# Reading an antibody interface on a NUDIX hydrolase

A serine near the start of a short helix is the landmark of this site: in the starting model, both antibody chains hydrogen-bond to it. The target is a NUDIX family hydrolase from Lactobacillaceae, and the binder is an antibody Fv. All structures here are predictions, and effects on binding are computed from them rather than measured.

Target sequence: MTNPVFGIKDPQLHYVERRGVYAVIPDASGQRLLMLAAPNAAVFLPGGGIESGESDEETLRRELLEEFGVEVTIDAKLGAAAEYFYSHHRKTAYYHPATFYACHGIKQVAQPLENFNTLMLMPISVAVGQLKRPTHRWAVTRWLEQRADIHED

Starting Fv: VH: QVQLVQSGAEVKKPGSSVKVSCKASGGTSKIDVSHWVRQAPGQGLEWMGEILTSYSLTDYNQRFKGRVTITADESTSTAYMELSSLRSEDTAVYYCARNGGGSSFFAMGIWGQGTLVTVSS VL: DIVMTQTPLSLSVTPGQPASISCRSSQSLVQSNAKFFLHWYLQKPGQSPQLLIYEVSKRFSGVPDRFSGSGSGTDFTLKISRVEAEDVGVYYCMQMLDYPFTFGQGTKLEIK

The predicted pose of the binder on its target:
């Protein structure tokens, strides 16, 4: 399996690497995805950056608890994808390799922390169009492909 | 620009079914969503359901879930809506609609011409 | 189901005058100041619906700037700064926050 790379590396830029872990997490109906909306309307899969010494699972469980107050069952690795992008706000070029997991069984175990982001369950058809990052959109399409095989008529 | 062309008007008896087609011309994407909306005479718009066409992922308005089936044939760029166990109250114009492109993706930006289905007893 | 309630249901306007249509949802549609989920459609006589305003306030391609949308939470407004003859039809608000997606009842706009 070839890991896709999005964005174009500019050879004149120095790229800072930021590794991340994210999850595709349906609700019990299977028709909605758990999503994070930033104040600027950008929409992302749950997850975040790996902190020093964390495994993928540790990162994902930490991010889900901190941002959403939830636990999930981690099913399978959907794959990995990376992006080259430039942050004008930080004046920094980033290389963002990420791994993606299928999850299920959302269980509220704590109150979510107050922050600037909004938590939502978003209809899948809306979610696929709202995702800001091409790596996140890729992960949802991988998840949909696996689901389509199960529901094949 | 994408255009949606629907099949022609139909007259049906109660208890039968109808299948309306909606052919897209122009470019498509893997995340395109086809919607079906109906309008009874003198009435407002009613969302019936959708299909994420490349993945055959459907969601139906609960009011119709037992009677409506939405499908797509990606090779012909055609979506279909079938409504079974027709009643006279199902007399309506049936529209297909599609997500917009770019920044308007989150709305139904492209509409078919409508298909009148008349159910007479 | 999220219920969308429009007022008025009928509106008669002298050409050149402003018009205002209200849409209220049974639950909040605004998430994180994002306005993804509220759209306005116009159905002119004998025609298919057409997208007019998306995401509360964004005009669809080809829509004149006399049309504007605003609102947050549960209360949304479509305004026409100067009504013209071609604006005649039925205006619908629609939510796409959650299944099933739902329309308001429609507001019929007529010229006096």
């Amino acid at each position: 399996m070839t890991n896709p790379v999005f964005g174009i590396k500019d050879p004149q830029l120095h790229y800072v690497e930021r590794r991340g872990v994210y999850a595709v997490i349906p609700d019990a109906s299977g028709q909605r995805l758990l999503m994070l909306a930033a104040p600027n309307a950008a929409v992302f899969l749950p997850g975040g950056g790996i902190e020093s010494g964390e495994s993928d699972e540790e990162t994902l469980r930490r991010e889900l608890l901190e941002e959403f107050g939830v636990e999930v069952t981690i099913d399978a690795k959907l794959g990995a994808a990376a992006e080259y992008f430039y942050s004008h706000h930080r004046k920094t070029a980033y290389y963002h390799p990420a791994t993606f997991y299928a999850c299920h069984g959302i269980k509220q175990v704590a109150q979510p922390l107050e922050n600037f982001n909004t938590l939502m369950l978003m209809p899948i058809s809306v979610a696929v169009g709202q995702l800001k990052r091409p790596t996140h959109r890729w992960a949802v399409t991988r998840w949909l492909e696996q689901r389509a095989d199960i529901h094949e008529d | 620009q994408v255009q949606l062309v629907q099949s022609g008007a139909e007259v049906k008896k109660p208890g039968s079914s109808v299948k309306v087609s909606c052919k897209a011309s122009g470019g498509t994407s893997k995340i395109d969503v086809s919607h079906w909306v109906r309008q009874a005479p003198g009435q407002g718009l009613e969302w019936m359901g959708e299909i994420l066409t490349s993945y055959s992922l459907t969601d139906y308005n609960q009011r119709f879930k037992g009677r409506v089936t939405i499908t797509a044939d990606e090779s012909t760029s055609t979506a279909y809506m079938e409504l079974s166990s027709l009643r006279s109250e199902d007399t309506a114009v049936y529209y297909c609609a599609r997500n917009g492109g770019g920044s308007s993706f989150f709305a139904m930006g492209i509409w078919g011409q409508g298909t009148l289905v008349t159910v007479s007893s | 189901d999220i219920v969308m309630t429009q007022t008025p249901l009928s509106l008669s306007v002298t050409p050149g005058q402003p018009a205002s249509i209200s849409c209220r949802s049974s639950q909040s549609l605004v998430q994180s100041n994002a306005k993804f989920f509220l759209h306005w459609y116009l159905q002119k006589p004998g025609q298919s619906p057409q997208l007019l305003i998306y995401e509360v306030s964004k005009r669809f391609s080809g829509v004149p700037d006399r049309f504007s949308g605003s609102g947050s939470g549960t209360d949304f407004t479509l305004k026409i700064s100067r009504v013209e003859a071609e604006d005649v039809g039925v205006y619908y608000c629609m939510q796409m926050l959650d299944y099933p997606f739902t329309f308001g009842q429609g507001t019929k706009l007529e010229i006096k």

Numbering runs sequentially along each chain rather than following an antibody scheme. Binder residues are marked heavy-chain or light-chain, and the baseline is the best design so far.

## Light-chain CDR1 and heavy-chain CDR3

The first variant combines light-chain S32F and F36N. The serine hydrogen-bonds to target Thr118 and the Ala37 backbone, while the phenylalanine rests against target Ala41, Val43 and Gln130. Predicted affinity is lower, so the starting design remains the baseline. The variant cannot be placed reliably on the target. Lost hydrogen bonds or lost aromatic packing could each be responsible.

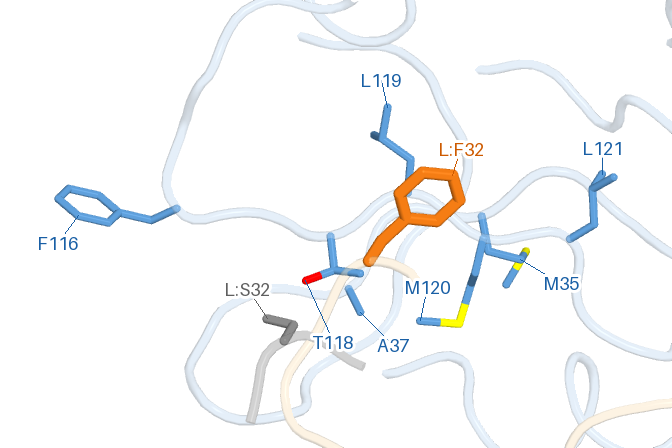
Light-chain S32F overlaid on the earlier pose near target Ala37 and Thr118, with the old side chain gray, the new one orange and target residues blue. Dashes in these pictures mark polar contacts in a single prediction; the discussion ignores those that don't recur across predictions.

Heavy-chain F105D replaces a ring lying against target Gly129 with a short acid. The modelled interaction gets stronger, and the change is kept. The aspartate has no consistent target partner, so direct contacts do not explain the gain. A bulky ring may simply suit this loop position poorly.

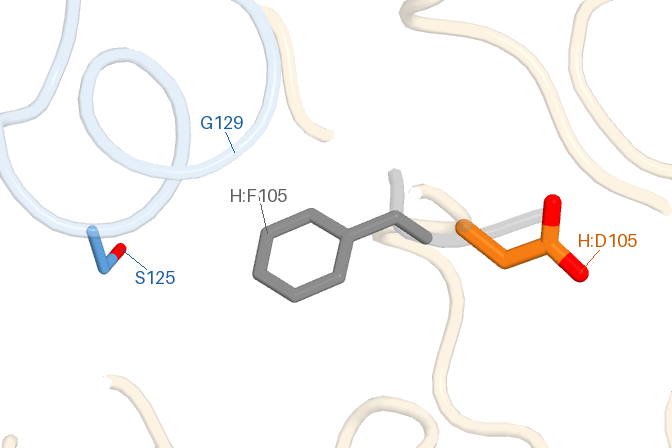
Heavy-chain F105D beside target Ser125 and Gly129.

## The salt bridges and light-chain CDR3

Heavy-chain K30G removes a salt bridge to target Glu145, and the accompanying light-chain F101W enlarges a ring that sits on target Pro123. This variant scores far below the baseline and is dropped. With no dependable binding geometry to inspect, the missing charge, the flexible glycine and the larger ring all remain suspects.

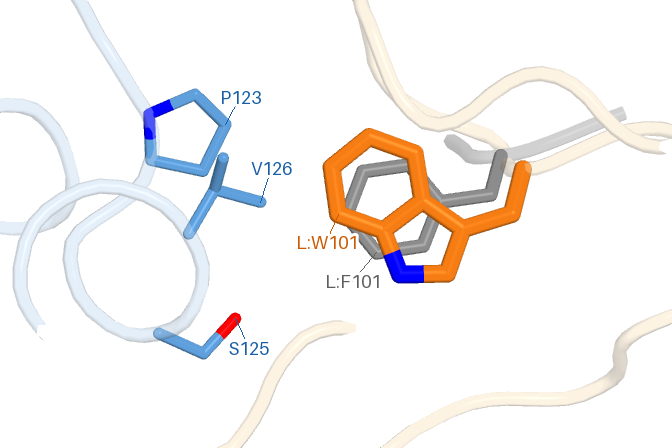
Light-chain F101W with target Pro123, Ser125 and Val126.

Light-chain D98G takes away the acid that pairs with target Arg32. The predicted loss is large, and the aspartate stays. Although the new complex is uncertain, a single change is responsible here. The salt bridge probably helps anchor the loop, and glycine may also loosen its backbone.

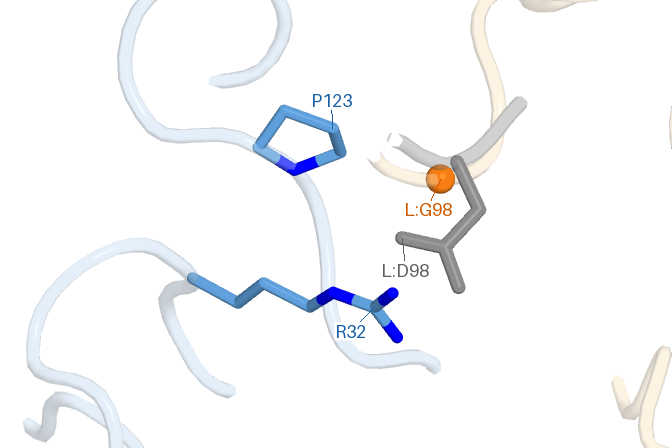
Light-chain D98G near target Arg32 and Pro123.

## Heavy-chain CDR2 and the CDR1 loops

Next come heavy-chain Y55L and light-chain S32L. The tyrosine lies along target Leu144 and Glu145, whereas the serine only grazes target Thr118 in this baseline. Predicted affinity is much lower, and neither change is retained. No trustworthy pose emerges. Leucine may cover the helix less well than a flat ring, but the added light-chain bulk could also matter.

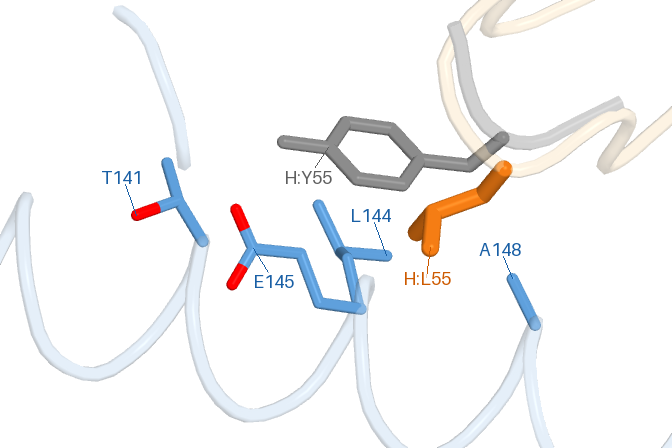
Heavy-chain Y55L superimposed on the earlier pose, beside target Thr141, Leu144 and Glu145.

Heavy-chain L52F enlarges a side chain that touches target Leu144. The modelled interaction gets much weaker, so leucine remains. The ring's contacts cannot be assigned with confidence. My inference is that the space between the target helices fits leucine and is too tight for phenylalanine, even though both are hydrophobic.

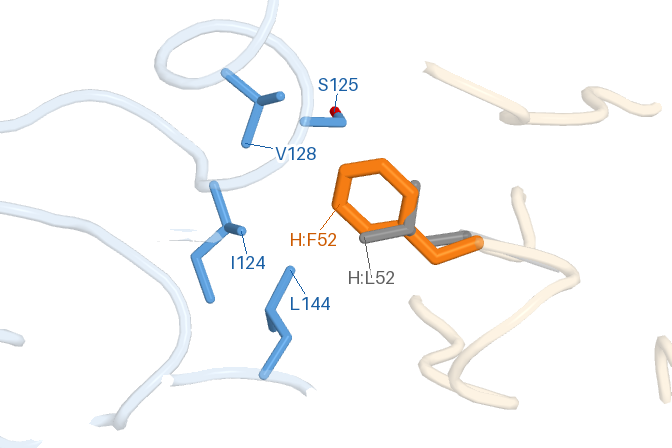
Heavy-chain L52F among target Ile124, Ser125, Val128 and Leu144.

Heavy-chain E50T is paired with light-chain F36S. The glutamate hydrogen-bonds to target Ser125, and the phenylalanine covers target Ala41, Val43, Met122 and Gln130. The pair brings a large predicted loss and is discarded. The model offers no clear arrangement, but threonine is probably too short to reach the hydroxyl, and serine would leave a mostly nonpolar patch uncovered.

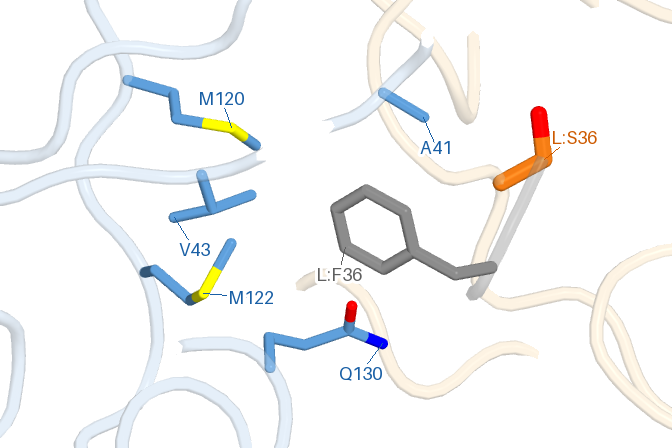
Light-chain F36S laid onto the earlier pose, facing target Ala41, Val43, Met122 and Gln130.

Light-chain A34D and F36L alter that same ring and an alanine that brushes target Ala41. The variant scores well below the baseline, which stands. Its placement is again unresolved. Leucine may lack the breadth to span the patch, or the new charge may sit badly beside it.

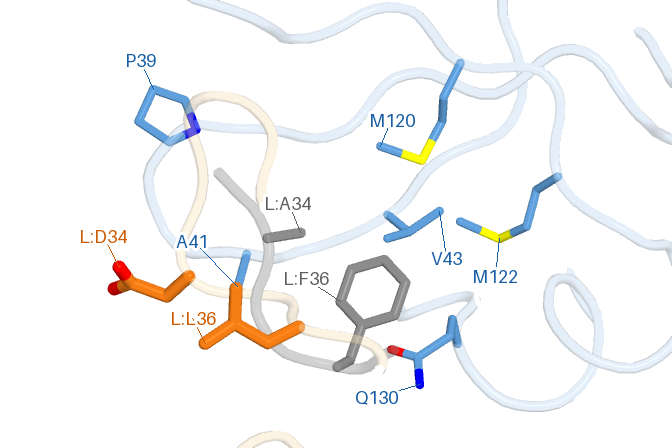
Light-chain A34D and F36L near target Pro39, Ala41, Val43 and Met122.

Another variant joins heavy-chain Y55R, at the ring against target Leu144 and Glu145, with light-chain Q31F, at a glutamine touching target Thr118. Predicted affinity is far lower, and both are set aside. Arginine could in principle pair with the target glutamate, but there is no credible pose to support that. Both replacements of this tyrosine fare badly, though each comes with a second change.

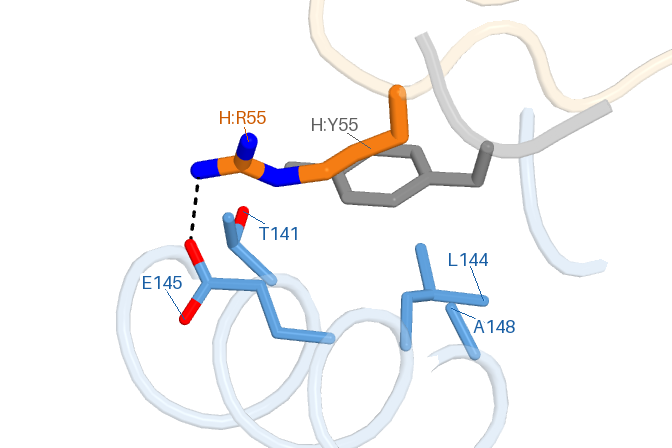
Heavy-chain Y55R alongside target Thr141, Leu144, Glu145 and Ala148.

Heavy-chain I31L reshapes a contact with target Val128, while light-chain S32F puts a ring where serine skims target Thr118. The modelled interaction gets weaker, leaving the baseline as it is. Leucine still meets target Val128, and phenylalanine now lies against target Thr118 and Leu119. These contacts do not explain the loss, and they show that touching more of the target need not help.

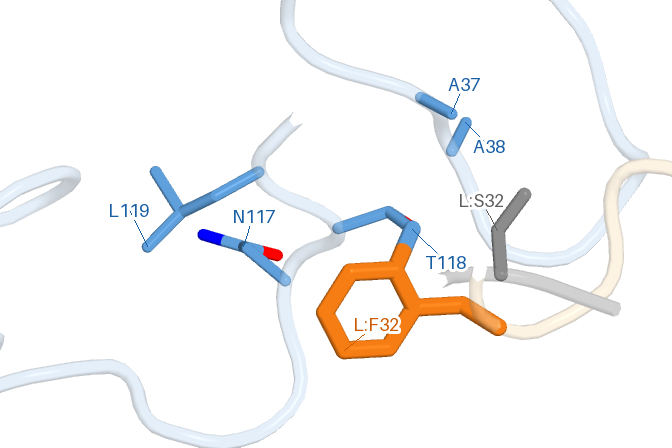
Light-chain S32F near target Ala37, Thr118 and Leu119.

## Around target Gln130 and Gly30

Heavy-chain F106Y adds a hydroxyl to the ring against target Gly129 and Gln130, and light-chain S32G removes the side chain at the fringe of target Thr118. Predicted affinity is higher, and both changes enter the baseline. The tyrosine contacts target Val126 and Gln130 and hydrogen-bonds to the latter, while glycine remains only just in reach of target Thr118.

Other contacts appear too: light-chain Asn33 hydrogen-bonds to the target Pro39 backbone, heavy-chain Leu52 meets target Ser125, and light-chain Asp98 settles against target Arg32. The hydroxyl may secure one loop while glycine lets another relax, but their contributions cannot be separated.

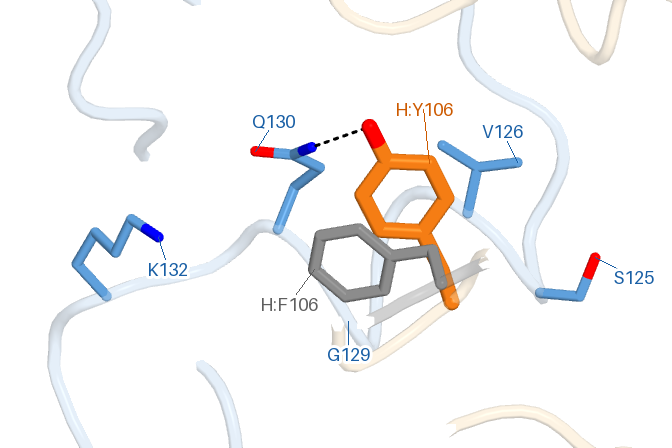
Heavy-chain F106Y with target Val126, Gly129 and Gln130.

Heavy-chain D32L and L57R change an aspartate with no regular target contact and a leucine touching target Ile124. This variant scores above the baseline and replaces it. Arginine keeps that contact and adds a hydrogen bond to the target Gly30 backbone, a plausible benefit of a long nonpolar stem with a polar tip. The new leucine has no lasting target contact, though it could act indirectly.

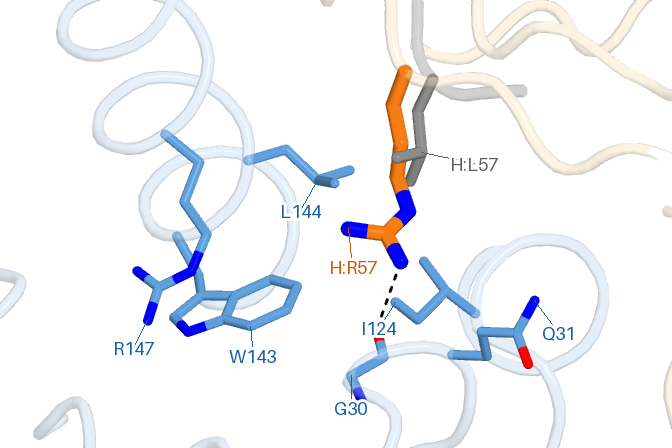
Heavy-chain L57R near target Gly30, Gln31 and Ile124.

## Along target Thr118 to Gly129

Light-chain F101W now appears alone, at the ring on target Pro123. The result is a predicted loss, so phenylalanine is retained. Tryptophan reaches the same proline without gaining a partner, suggesting that its extra bulk is a poorer fit.

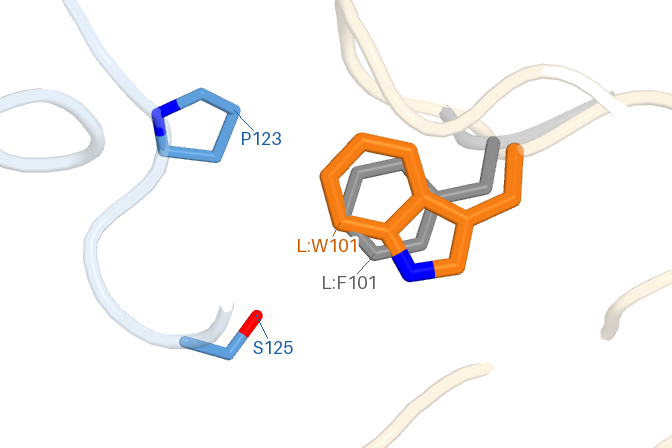
Light-chain F101W beside target Pro123 and Ser125.

Heavy-chain T28S changes a residue with no stable target contact, and light-chain Q31V replaces a glutamine lightly touching target Thr118, Leu119 and Met120. The pair scores below the baseline and is not carried forward. Valine sits against target Thr118 and Met120, so the contacts offer no obvious cause. Either change might disturb its loop's shape.

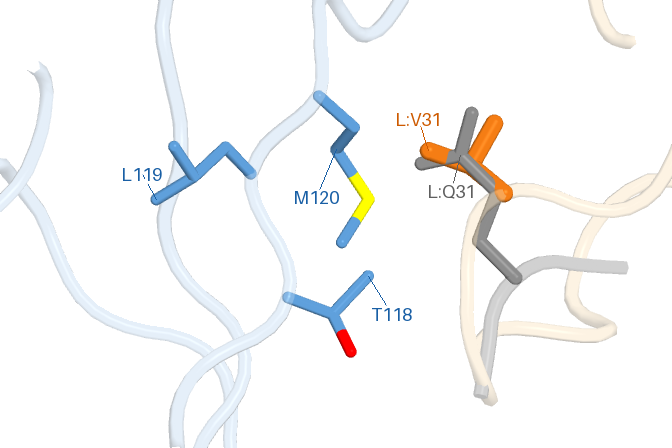
Light-chain Q31V facing target Thr118, Leu119 and Met120.

Heavy-chain R57Q and D105Y replace the arginine that reaches target Gly30 and Ile124, and the aspartate that by now rests against target Gly129. Predicted affinity is lower, and the baseline holds. Glutamine touches target Leu144 instead, losing the backbone hydrogen bond, and tyrosine finds no steady partner. Both the lost bond and the return of a ring could contribute.

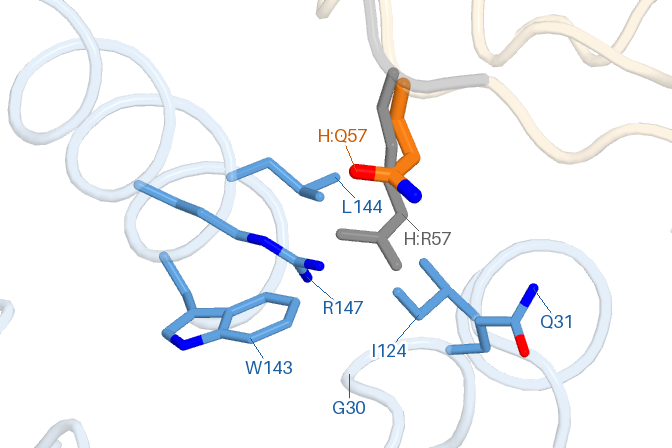
Heavy-chain R57Q with target Gly30, Ile124 and Leu144.

## The interface as a whole

The best design carries heavy-chain D32L, L57R, F105D and F106Y, plus light-chain S32G. Its predicted affinity is far higher than that of the starting Fv, and its interface is modelled with confidence.

Final Fv: VH: QVQLVQSGAEVKKPGSSVKVSCKASGGTSKILVSHWVRQAPGQGLEWMGEILTSYSRTDYNQRFKGRVTITADESTSTAYMELSSLRSEDTAVYYCARNGGGSSDYAMGIWGQGTLVTVSS VL: DIVMTQTPLSLSVTPGQPASISCRSSQSLVQGNAKFFLHWYLQKPGQSPQLLIYEVSKRFSGVPDRFSGSGSGTDFTLKISRVEAEDVGVYYCMQMLDYPFTFGQGTKLEIK

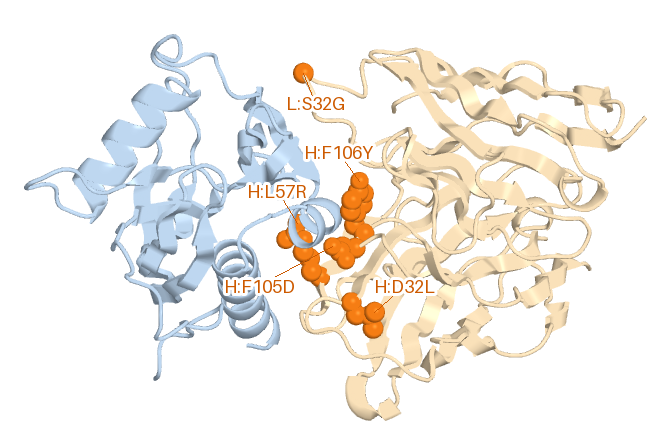
The final complex, with the target pale blue, the binder pale orange and side chains that differ from the start as orange spheres.

The predictions favor a binder that surrounds the target's Ser125 helix with well-placed polar groups. Heavy-chain Glu50 and light-chain Tyr99 hydrogen-bond to that serine. Nearby, the models prefer an acid at light-chain 98 for target Arg32. On the evidence of paired changes, they also prefer tyrosine at heavy-chain 106 for target Gln130 and arginine at heavy-chain 57 for the target Gly30 backbone.

For packing, the predictions favor matching size: leucine at heavy-chain 52 against target Leu144, and phenylalanine at light-chain 101 against target Pro123. Enlarging either one alone lowers predicted affinity. The rings of light-chain Phe36, over target Val43 and Met122, and heavy-chain Tyr55, along target Leu144 and Glu145, also look worth keeping, although neither is tested in isolation.

The models argue against removing the salt bridge to target Arg32, placing an aromatic ring at heavy-chain 105, where aspartate does better, and, less certainly, adding bulk at light-chain 32.